Target, an SCP2 domain-containing protein from Desulfuromonadia: MVEKIFATLEQHYQPGCVNEPVTFYFSIGAVKRTVFLQKDACRVELGRTVAEADCVCKMEENFFLKIWNDGYRPGLKDFLSGAIKSNDPQRLKLFLAAFGKGE

Starting nanobody: QVQLQESGGGLVQAGGSLRLSCAASGTTFRILAFGWYRQAPGKERELVAGIDSGGNTYYADSVKSRFTISRDNAKNTVYLQMNSLKPEDTAVYYCAALVGNYNPGPYWGQGTQVTVSS

Structure prediction before any mutation:
């Protein structure tokens, strides 16, 4: 399920959500993906293809599906409990908005 | 490397108060959040309270209205004011921090003992 979401991700990108290139690394259970957002384009690569992405997000598959499918938004408790790990939660919000999952 | 030092633990009678402190050092990266956790003998470590850089807070149901978390950004220090203490609050209390770098943590302190006698 998570693999399919990332496999079709480029088709759902809403251009103009970023003014400068942004890179994301997602580690979602067994699924590892590097995502590049540019003003007019999105590209997805398998695995970790950059040394230091701008935003790193680590979580289990069921937690990601709650976010993506059910509209759940991680809160302070989730980050402190380790259900989700990220160096930049604000950029995760940007990512979600870029694919029509914003508020 | 982020280092955390807790202080303020001790022995107190039920109904009493303690204030825990945790100072963070060893990083130039922003601290995204602090958490206070506790672990009683034979139990799993549980999150008790949290605070982020914007001042948003979280409290476990068991401590709501009795505990207050706060932070002093100038000192990189988080506090836990514990009022109306009960014997069931007896535990080792740990401070943790999440940092805005590639390895965000959590980074843990060594813990401070709180003992509440009846």
């Amino acid at each position: 399920m998570v693999e399919k979401i990332f496999a079709t991700l480029e088709q759902h990108y809403q251009p103009g959500c970023v003014n400068e290139p942004v890179t994301f690394y997602f580690s979602i259970g067994a699924v590892k993906r590097t995502v590049f957002l540019q003003k007019d384009a999105c590209r997805v690569e398998l695995g970790r293809t950059v040394a230091e992405a701008d935003c790193v997000c680590k979580m289990e598959e069921n937690f990601f599906l709650k976010i993506w499918n059910d509209g759940y938004r991680p809160g302070l408790k989730d980050f402190l409990s380790g259900a989700i790990k990220s160096n930049d939660p604000q950029r995760l919000k940007l990512f979600l908005a870029a694919f029509g999952k914003g508020e | 490397q982020v280092q955390l030092q807790e202080s303020g633990g001790g022995l107190v009678q039920a109904g009493g108060s303690l204030r825990l402190s945790c100072a963070a050092s060893g990083t130039t990266f922003r601290i995204l959040a602090f958490g206070w956790y506790r672990q009683a003998p034979g139990k799993e470590r549980e999150l008790v309270a949290g605070i982020d850089s914007g001042g948003n807070t979280y409290y476990a149901d068991s401590v709501k209205s009795r505990f207050t978390i706060s932070r002093d950004n100038a000192k990189n220090t988080v506090y836990l004011q514990m009022n109306s203490l009960k014997p069931e609050d007896t535990a080792v209390y740990y401070c943790a921090a999440l940092v805005g770098n590639y390895n965000p943590g959590p980074y843990w302190g060594q813990g401070t003992q709180v003992t509440v006698s009846s």

The target site combines helical residues (Leu76, Lys77, Phe79, Leu80, Ser81, Pro89), strand residues (Val56, Lys58) and loop residues (Glu52, Lys85 to Asp88). Each chain is numbered sequentially, without an antibody scheme. All structures and binding effects here are computed, not measured.

In the starting binder, framework Tyr37 hydrogen-bonds to the backbone of target Leu80, and framework Leu47 lies against target Lys77 and Leu80. CDR1 Leu32 meets target Asn87, and CDR2 Tyr58 rests on target Lys77. In CDR3, Leu98 covers target Phe79 and Leu80, Pro104 meets target Ser86, and Tyr102 hydrogen-bonds to target Arg48 while contacting Glu52 and Val56. This design is the first lead, and all edits are to the binder.

Predicted binding after L32F+Y58A+G100Y is greatly reduced. No reliable pose emerges, so contacts cannot identify the cause. The mutant removes the ring resting on target Lys77 and enlarges two residues beside target Asn87, making lost packing and crowding both plausible.

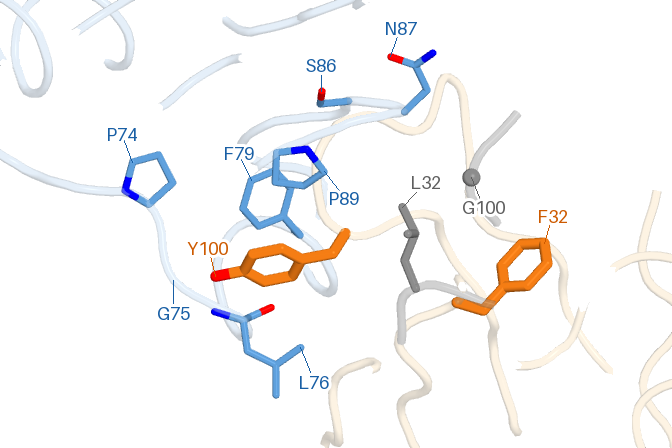
G100Y and L32F overlaid on the earlier pose near target Phe79, Asn87 and Pro89, with old side chains gray, new ones orange and target residues blue. The close-ups each come from a single predicted structure, whose polar contacts are dashed; only those that persist from model to model count as bonds in the text.

The I51V+Y58W substitutions are neutral for predicted affinity. In CDR2, Val51 only grazes target Leu76, as isoleucine does, and Trp58 keeps the contact with target Lys77. Either aromatic ring seems able to support the lysine's long side chain. The lead is unchanged.

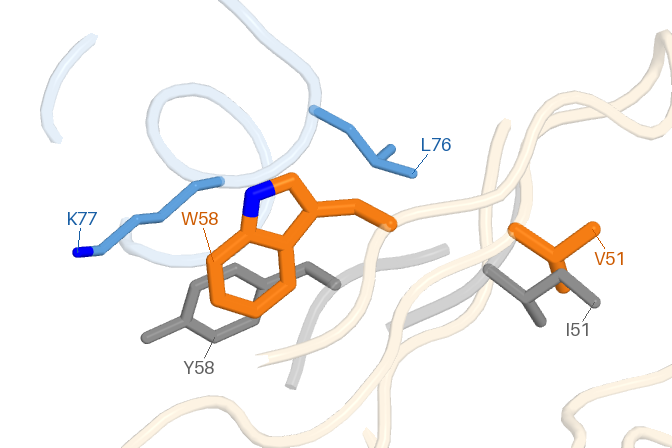
Y58W and I51V beside target Leu76 and Lys77.

D52F+Y102I+P104Q yields a binder predicted to grip about as firmly as the current lead. CDR2 Phe52 gains hydrophobic contact with target Leu76, Phe79 and Pro89, while Ile102 gives up the bond to target Arg48 and lies along Val56 and Lys85 to Asn87. Binder Gln104 has no stable partner, and the Tyr37 hydrogen bond and Tyr58 packing disappear. Gains and losses may cancel, and the edits are not kept.

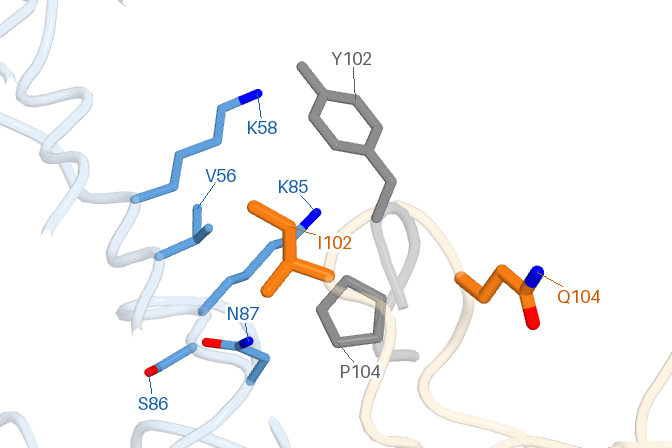
Y102I and P104Q near target Val56 and Lys85 to Asn87, with the old binder overlaid on the new pose.

The set G50R+L98Y falls far below the current lead in predicted binding, with no dependable pose. In the lead, CDR2 Gly50 sits close to target Leu76 and Leu80, where a long, charged arginine probably fits poorly. A bulkier binder residue 98 could also disturb the packing against target Phe79 and Leu80.

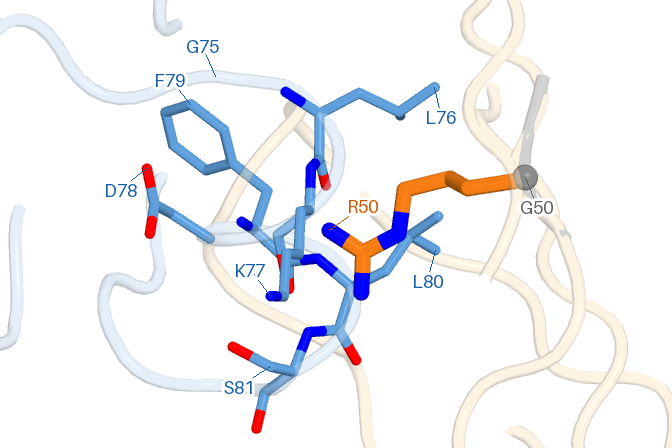
G50R overlaid on the earlier pose, beside target Gly75 to Ser81.

Edited by F34G+G50N+Y102W, the binder is expected to bind much less strongly, and its placement is uncertain. Binder Phe34 only brushes target Leu80, but removing its ring may loosen the nanobody's core. Binder Asn50 brings a polar group toward the target leucines, and Trp102 lacks the tyrosine hydroxyl. These effects cannot be separated.

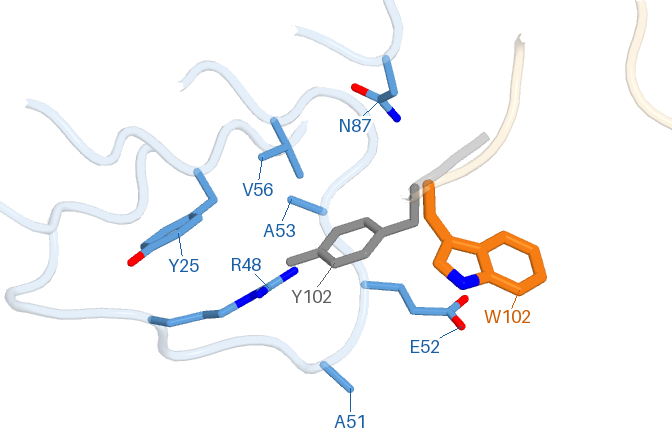
Y102W with target Arg48, Glu52 and Val56.

The Y58L+Y102F+P104G mutant is predicted to bind worse. Binder Leu58 contacts target Leu76 and Lys77, but Phe102 retains only target Val56, Gly104 releases target Ser86, and Leu47 loses target Leu80. Replacing rigid proline with glycine may also make CDR3 more costly to order.

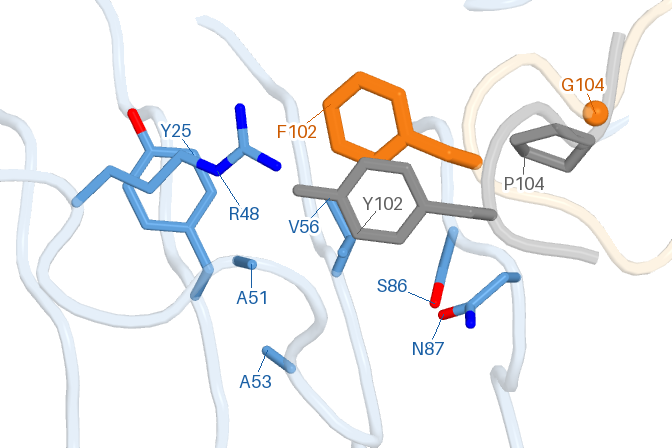
Y102F and P104G near target Arg48, Val56 and Ser86.

Computed binding after Y58E+G100K+N103S is reduced. Binder Glu58 trades packing against target Lys77 for a hydrogen bond to the Leu76 backbone. CDR3 Lys100 forms a salt bridge with target Asp88 but approaches the like-charged Arg91, and binder residue 103 remains unengaged. Binder Pro104 and Pro106 gain target Lys58 and Leu80 respectively, while Leu47 and Tyr102 lose target Leu80 and Val56. The new contacts apparently do not repay the losses.

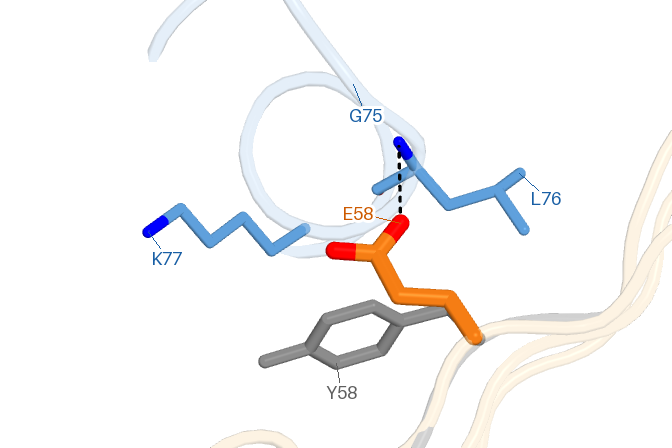
Y58E beside target Gly75, Leu76 and Lys77, with the old binder overlaid on the new pose.

The N56H+Y102F substitutions leave predicted affinity about the same and are not retained. CDR2 residue 56 stays at the fringe of target Leu76. Binder Phe102 keeps target Glu52 but loses Val56 and the hydrogen bond to Arg48, which suggests that this bond contributes little.

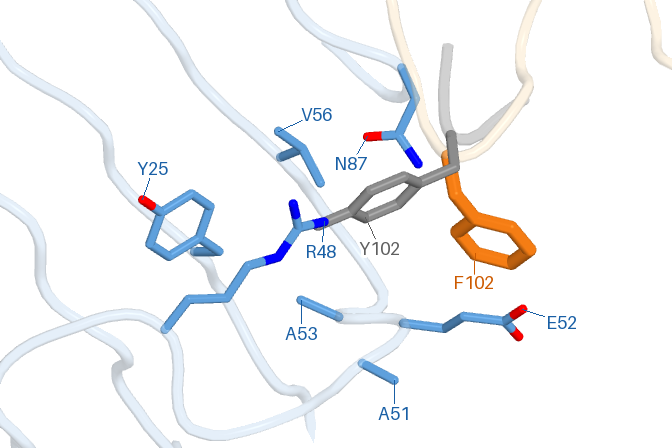
Y102F with target Arg48, Glu52 and Val56.

Y58Q+P104F yields a binder modelled to grip less firmly than the current lead. Binder Phe104 spreads across target Val56 and Lys85 to Asn87, whereas Gln58 only skims target Gly75 to Lys77. The broader CDR3 contact seems insufficient to offset losing the binder's aromatic residue 58, its proline, or both.

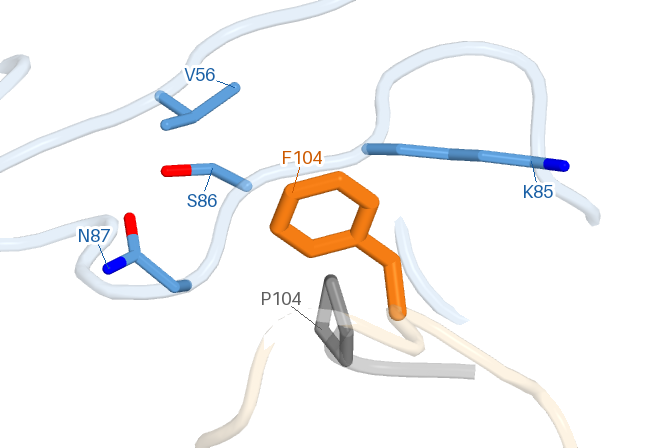
P104F beside target Val56, Lys85, Ser86 and Asn87.

The set R30K+V99L far outperforms the current lead in predicted binding and replaces it. CDR1 Lys30, like the arginine before it, makes no lasting target contact. CDR3 Leu99 now just reaches target Asn87, and Tyr102 gains target Ala53. These small changes do not explain so large a gain. Better support of the loops is possible, but neither edit is tested alone.

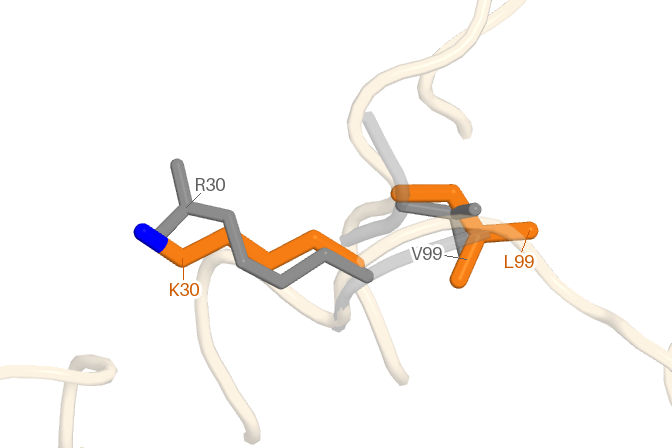
V99L and R30K, with no target residue near enough to draw.

With Y58N+Y102F, the binder is expected to bind less strongly than the current lead. Binder Asn58 makes only glancing contact with target Leu76 and Lys77, and Phe102 keeps target Arg48 and Val56 but loses Glu52 and Ala53. Because Y102F is tolerated alongside N56H, the missing ring at binder position 58 is the likelier cause.

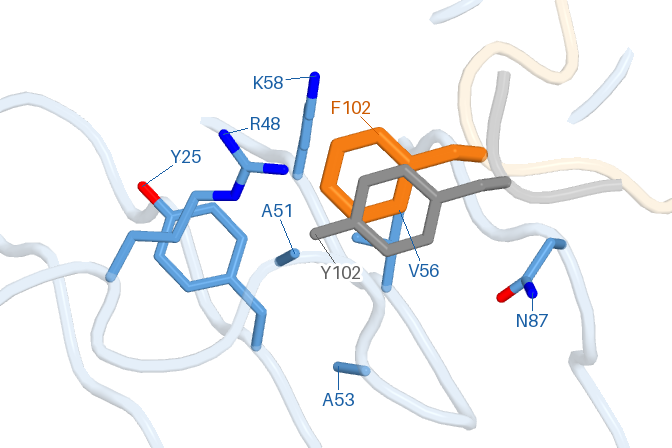
Y102F with target Arg48, Ala53 and Val56.

The T28S+G100K+G105D mutant is predicted to bind better and becomes the current lead. CDR3 Asp105 forms a salt bridge with target Lys85, which glycine scarcely reaches. Binder Lys100 lightly touches target Asn87 and Asp88, and CDR1 residue 28 remains outside the interface. The binder's Asn101 backbone gains a hydrogen bond to target Asn87, while Tyr37 and Pro104 add packing against target Leu80 and Val56 respectively. Binder Leu32 loosens from target Asn87, and Tyr102 from target Ala53 and Val56. The charge pair is a plausible contributor, though it is not isolated.

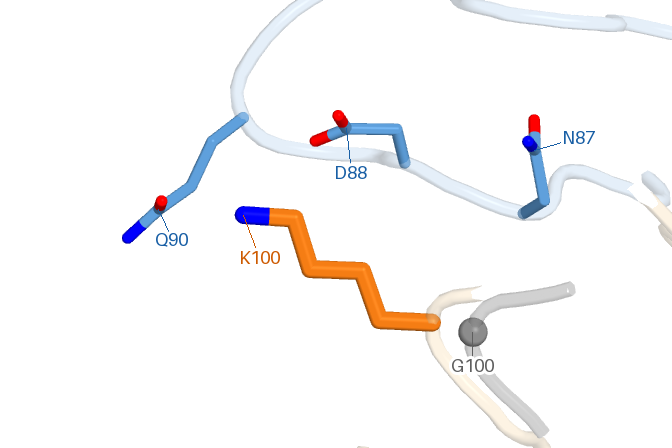
G100K near target Asn87, Asp88 and Gln90.

Predicted binding after F34S+P104E is reduced. Binder Glu104 keeps the proline's contacts with target Val56, Lys58, Lys85 and Ser86 and adds a salt bridge to Lys58. Binder Leu32 gains target Pro89, Asn101 now bonds to the backbone of target Asn87, and Ser34 still grazes target Leu80. The contacts do not explain the decline, which may reflect lost loop rigidity or core packing.

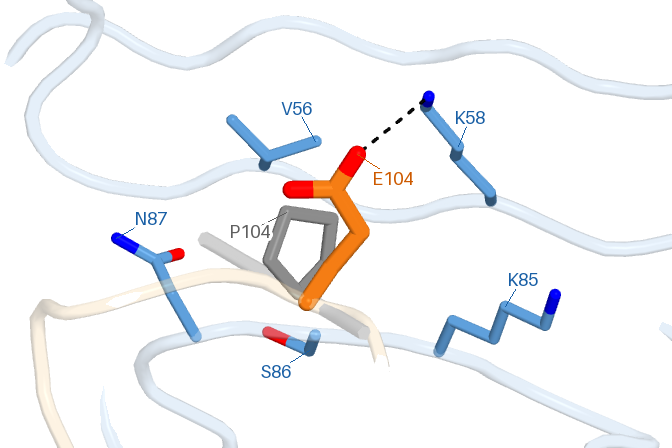
P104E among target Val56, Lys58, Lys85 and Ser86.

The Y102W+P106L substitutions enhance predicted affinity, and both are carried forward. CDR3 Leu106 settles against target Leu80, where the lead's proline has no stable contact, while Leu98 withdraws from target Phe79 and Leu80. Binder Trp102 exchanges packing against target Glu52 for light contact with Glu52, Val56 and Asn87. The hydrophobic pairing of leucines is the more evident explanation, but the tryptophan may contribute.

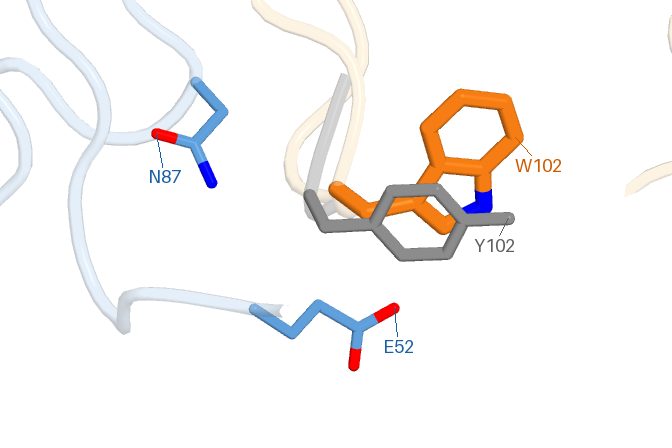
Y102W with target Glu52 and Asn87.

L99T+N101Y yields a binder predicted to grip far less firmly than the current lead, and no trustworthy pose results. In the lead, both CDR3 positions lie by target Asn87. Binder Asn101 bonds to it through the backbone, so a branched threonine or bulky tyrosine may act by distorting the loop.

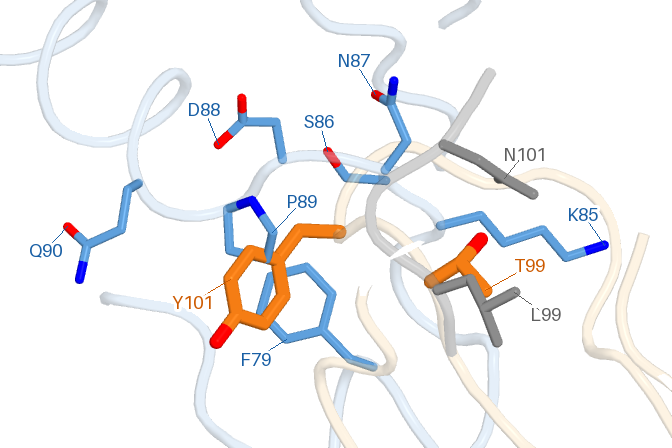
N101Y and L99T overlaid on the earlier pose, near target Phe79 and Lys85 to Gln90.

The set L32M+P104E greatly underperforms the current lead in predicted binding. The pose shifts, bringing binder Leu98 onto target Phe79 and Trp102 onto target Leu76 and Phe79. Binder Met32 loses the faint contacts with target Asn87 and Pro89, Glu104 merely brushes target Lys85, and the Asn101 hydrogen bond is gone. Both mutants containing P104E decline, suggesting that proline suits this position better despite the nearby target lysines.

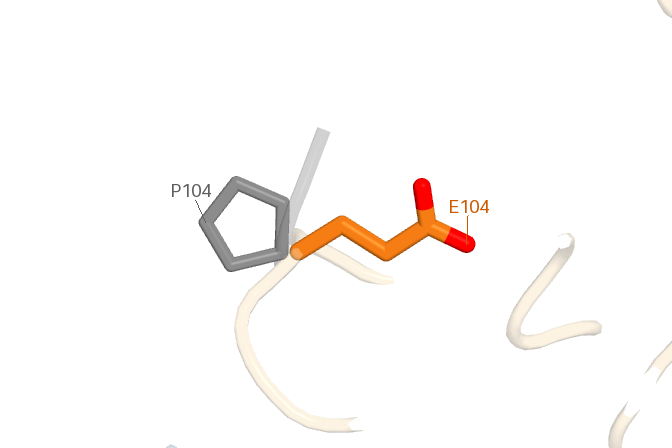
P104E with the old binder overlaid on the new pose and no target residue near enough to draw.

Edited by A33G+D52K, the binder is expected to bind less strongly. CDR1 Gly33 loses the alanine's light contact with target Leu76 and Leu80, while CDR2 Lys52 lies more fully against target Leu76 than aspartate does. Pressing a charged side chain onto a hydrophobic surface may be costly, as may the glycine's flexibility.

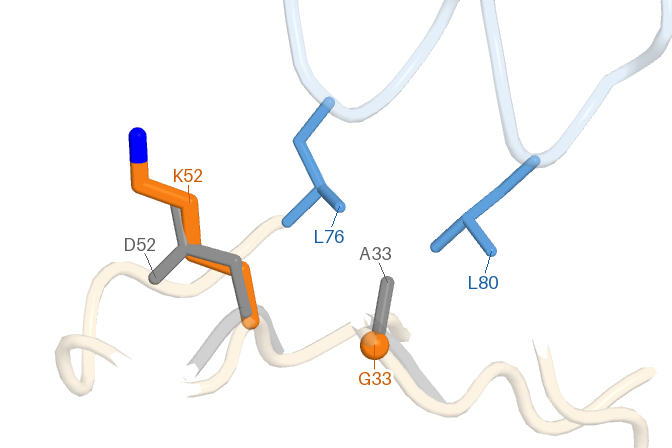
D52K and A33G beside target Leu76 and Leu80.

The K100R+N101D mutant is predicted to bind about equally, so the lead stands. Binder Arg100 forms a salt bridge with target Asp88, perhaps offset by repulsion from target Arg91. Binder Asp101 preserves the hydrogen bond to target Asn87, as is reasonable for a backbone interaction, and Leu32 gains packing against target Pro89.

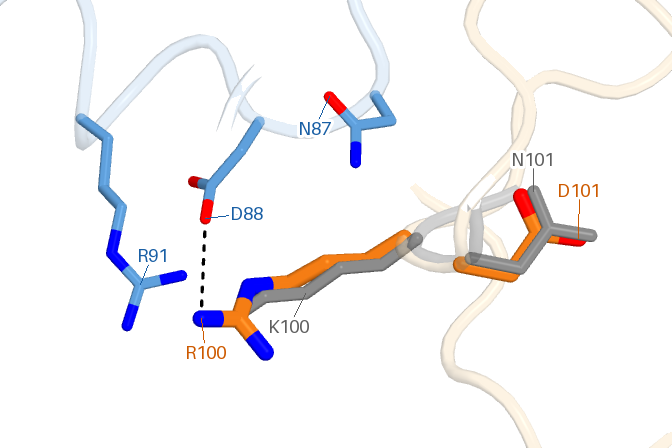
K100R and N101D with target Asn87, Asp88 and Arg91.

Computed binding after G50Q+N103Y+L106F is greatly reduced, and the binder cannot be placed reliably. Binder Tyr103 adds bulk near target Asn87, and Phe106 replaces the leucine fitted against target Leu80. Every mutant that replaces binder Gly50 fares this way, which suggests little room beside target Leu76 and Leu80, although each carries other edits.

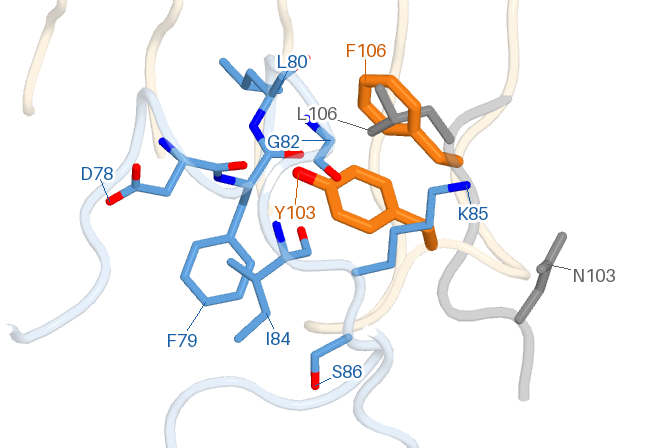
L106F and N103Y overlaid on the earlier pose, near target Phe79, Leu80 and Lys85.

The best design overall carries T28S+R30K+V99L+G100K+Y102W+G105D+P106L. It has a confidently modelled interface and is predicted to bind far better than the starting nanobody.

Final sequence: QVQLQESGGGLVQAGGSLRLSCAASGTSFKILAFGWYRQAPGKERELVAGIDSGGNTYYADSVKSRFTISRDNAKNTVYLQMNSLKPEDTAVYYCAALLKNWNPDLYWGQGTQVTVSS

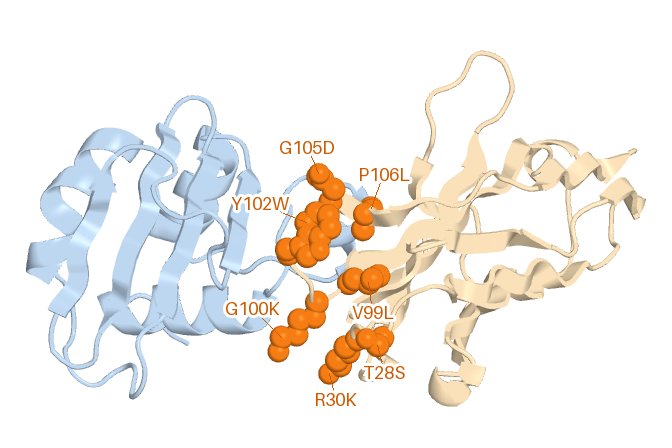
The final complex, with the target pale blue, the binder pale orange and side chains that differ from the start as orange spheres.

Against this target, the predictions favor hydrophobic and aromatic coverage of the helix bearing Lys77 and Leu80. Binder Tyr37, Leu47 and Leu106 surround target Leu80, with the tyrosine also bonding to its backbone. Binder position 58 appears to prefer tyrosine or tryptophan against target Lys77.

On the neighbouring strand and loop surface, the predictions favor a CDR3 with Pro104 against target Val56, Lys58, Lys85 and Ser86, an acidic residue 105 opposite target Lys85, and asparagine or aspartate at 101 with its backbone bonded to target Asn87. Binder Lys30 and Leu99 are favored as a pair despite little direct contact, while position 102 accepts several large hydrophobic side chains.

The predictions disfavor mutants that put polar or charged side chains in place of binder Gly50, shrink Phe34, remove the ring at 58 or place glutamate at 104, although each lesson is inferred from combined edits. An added salt bridge does not assure better predicted binding, particularly at target Asp88, where Arg91 lies close by.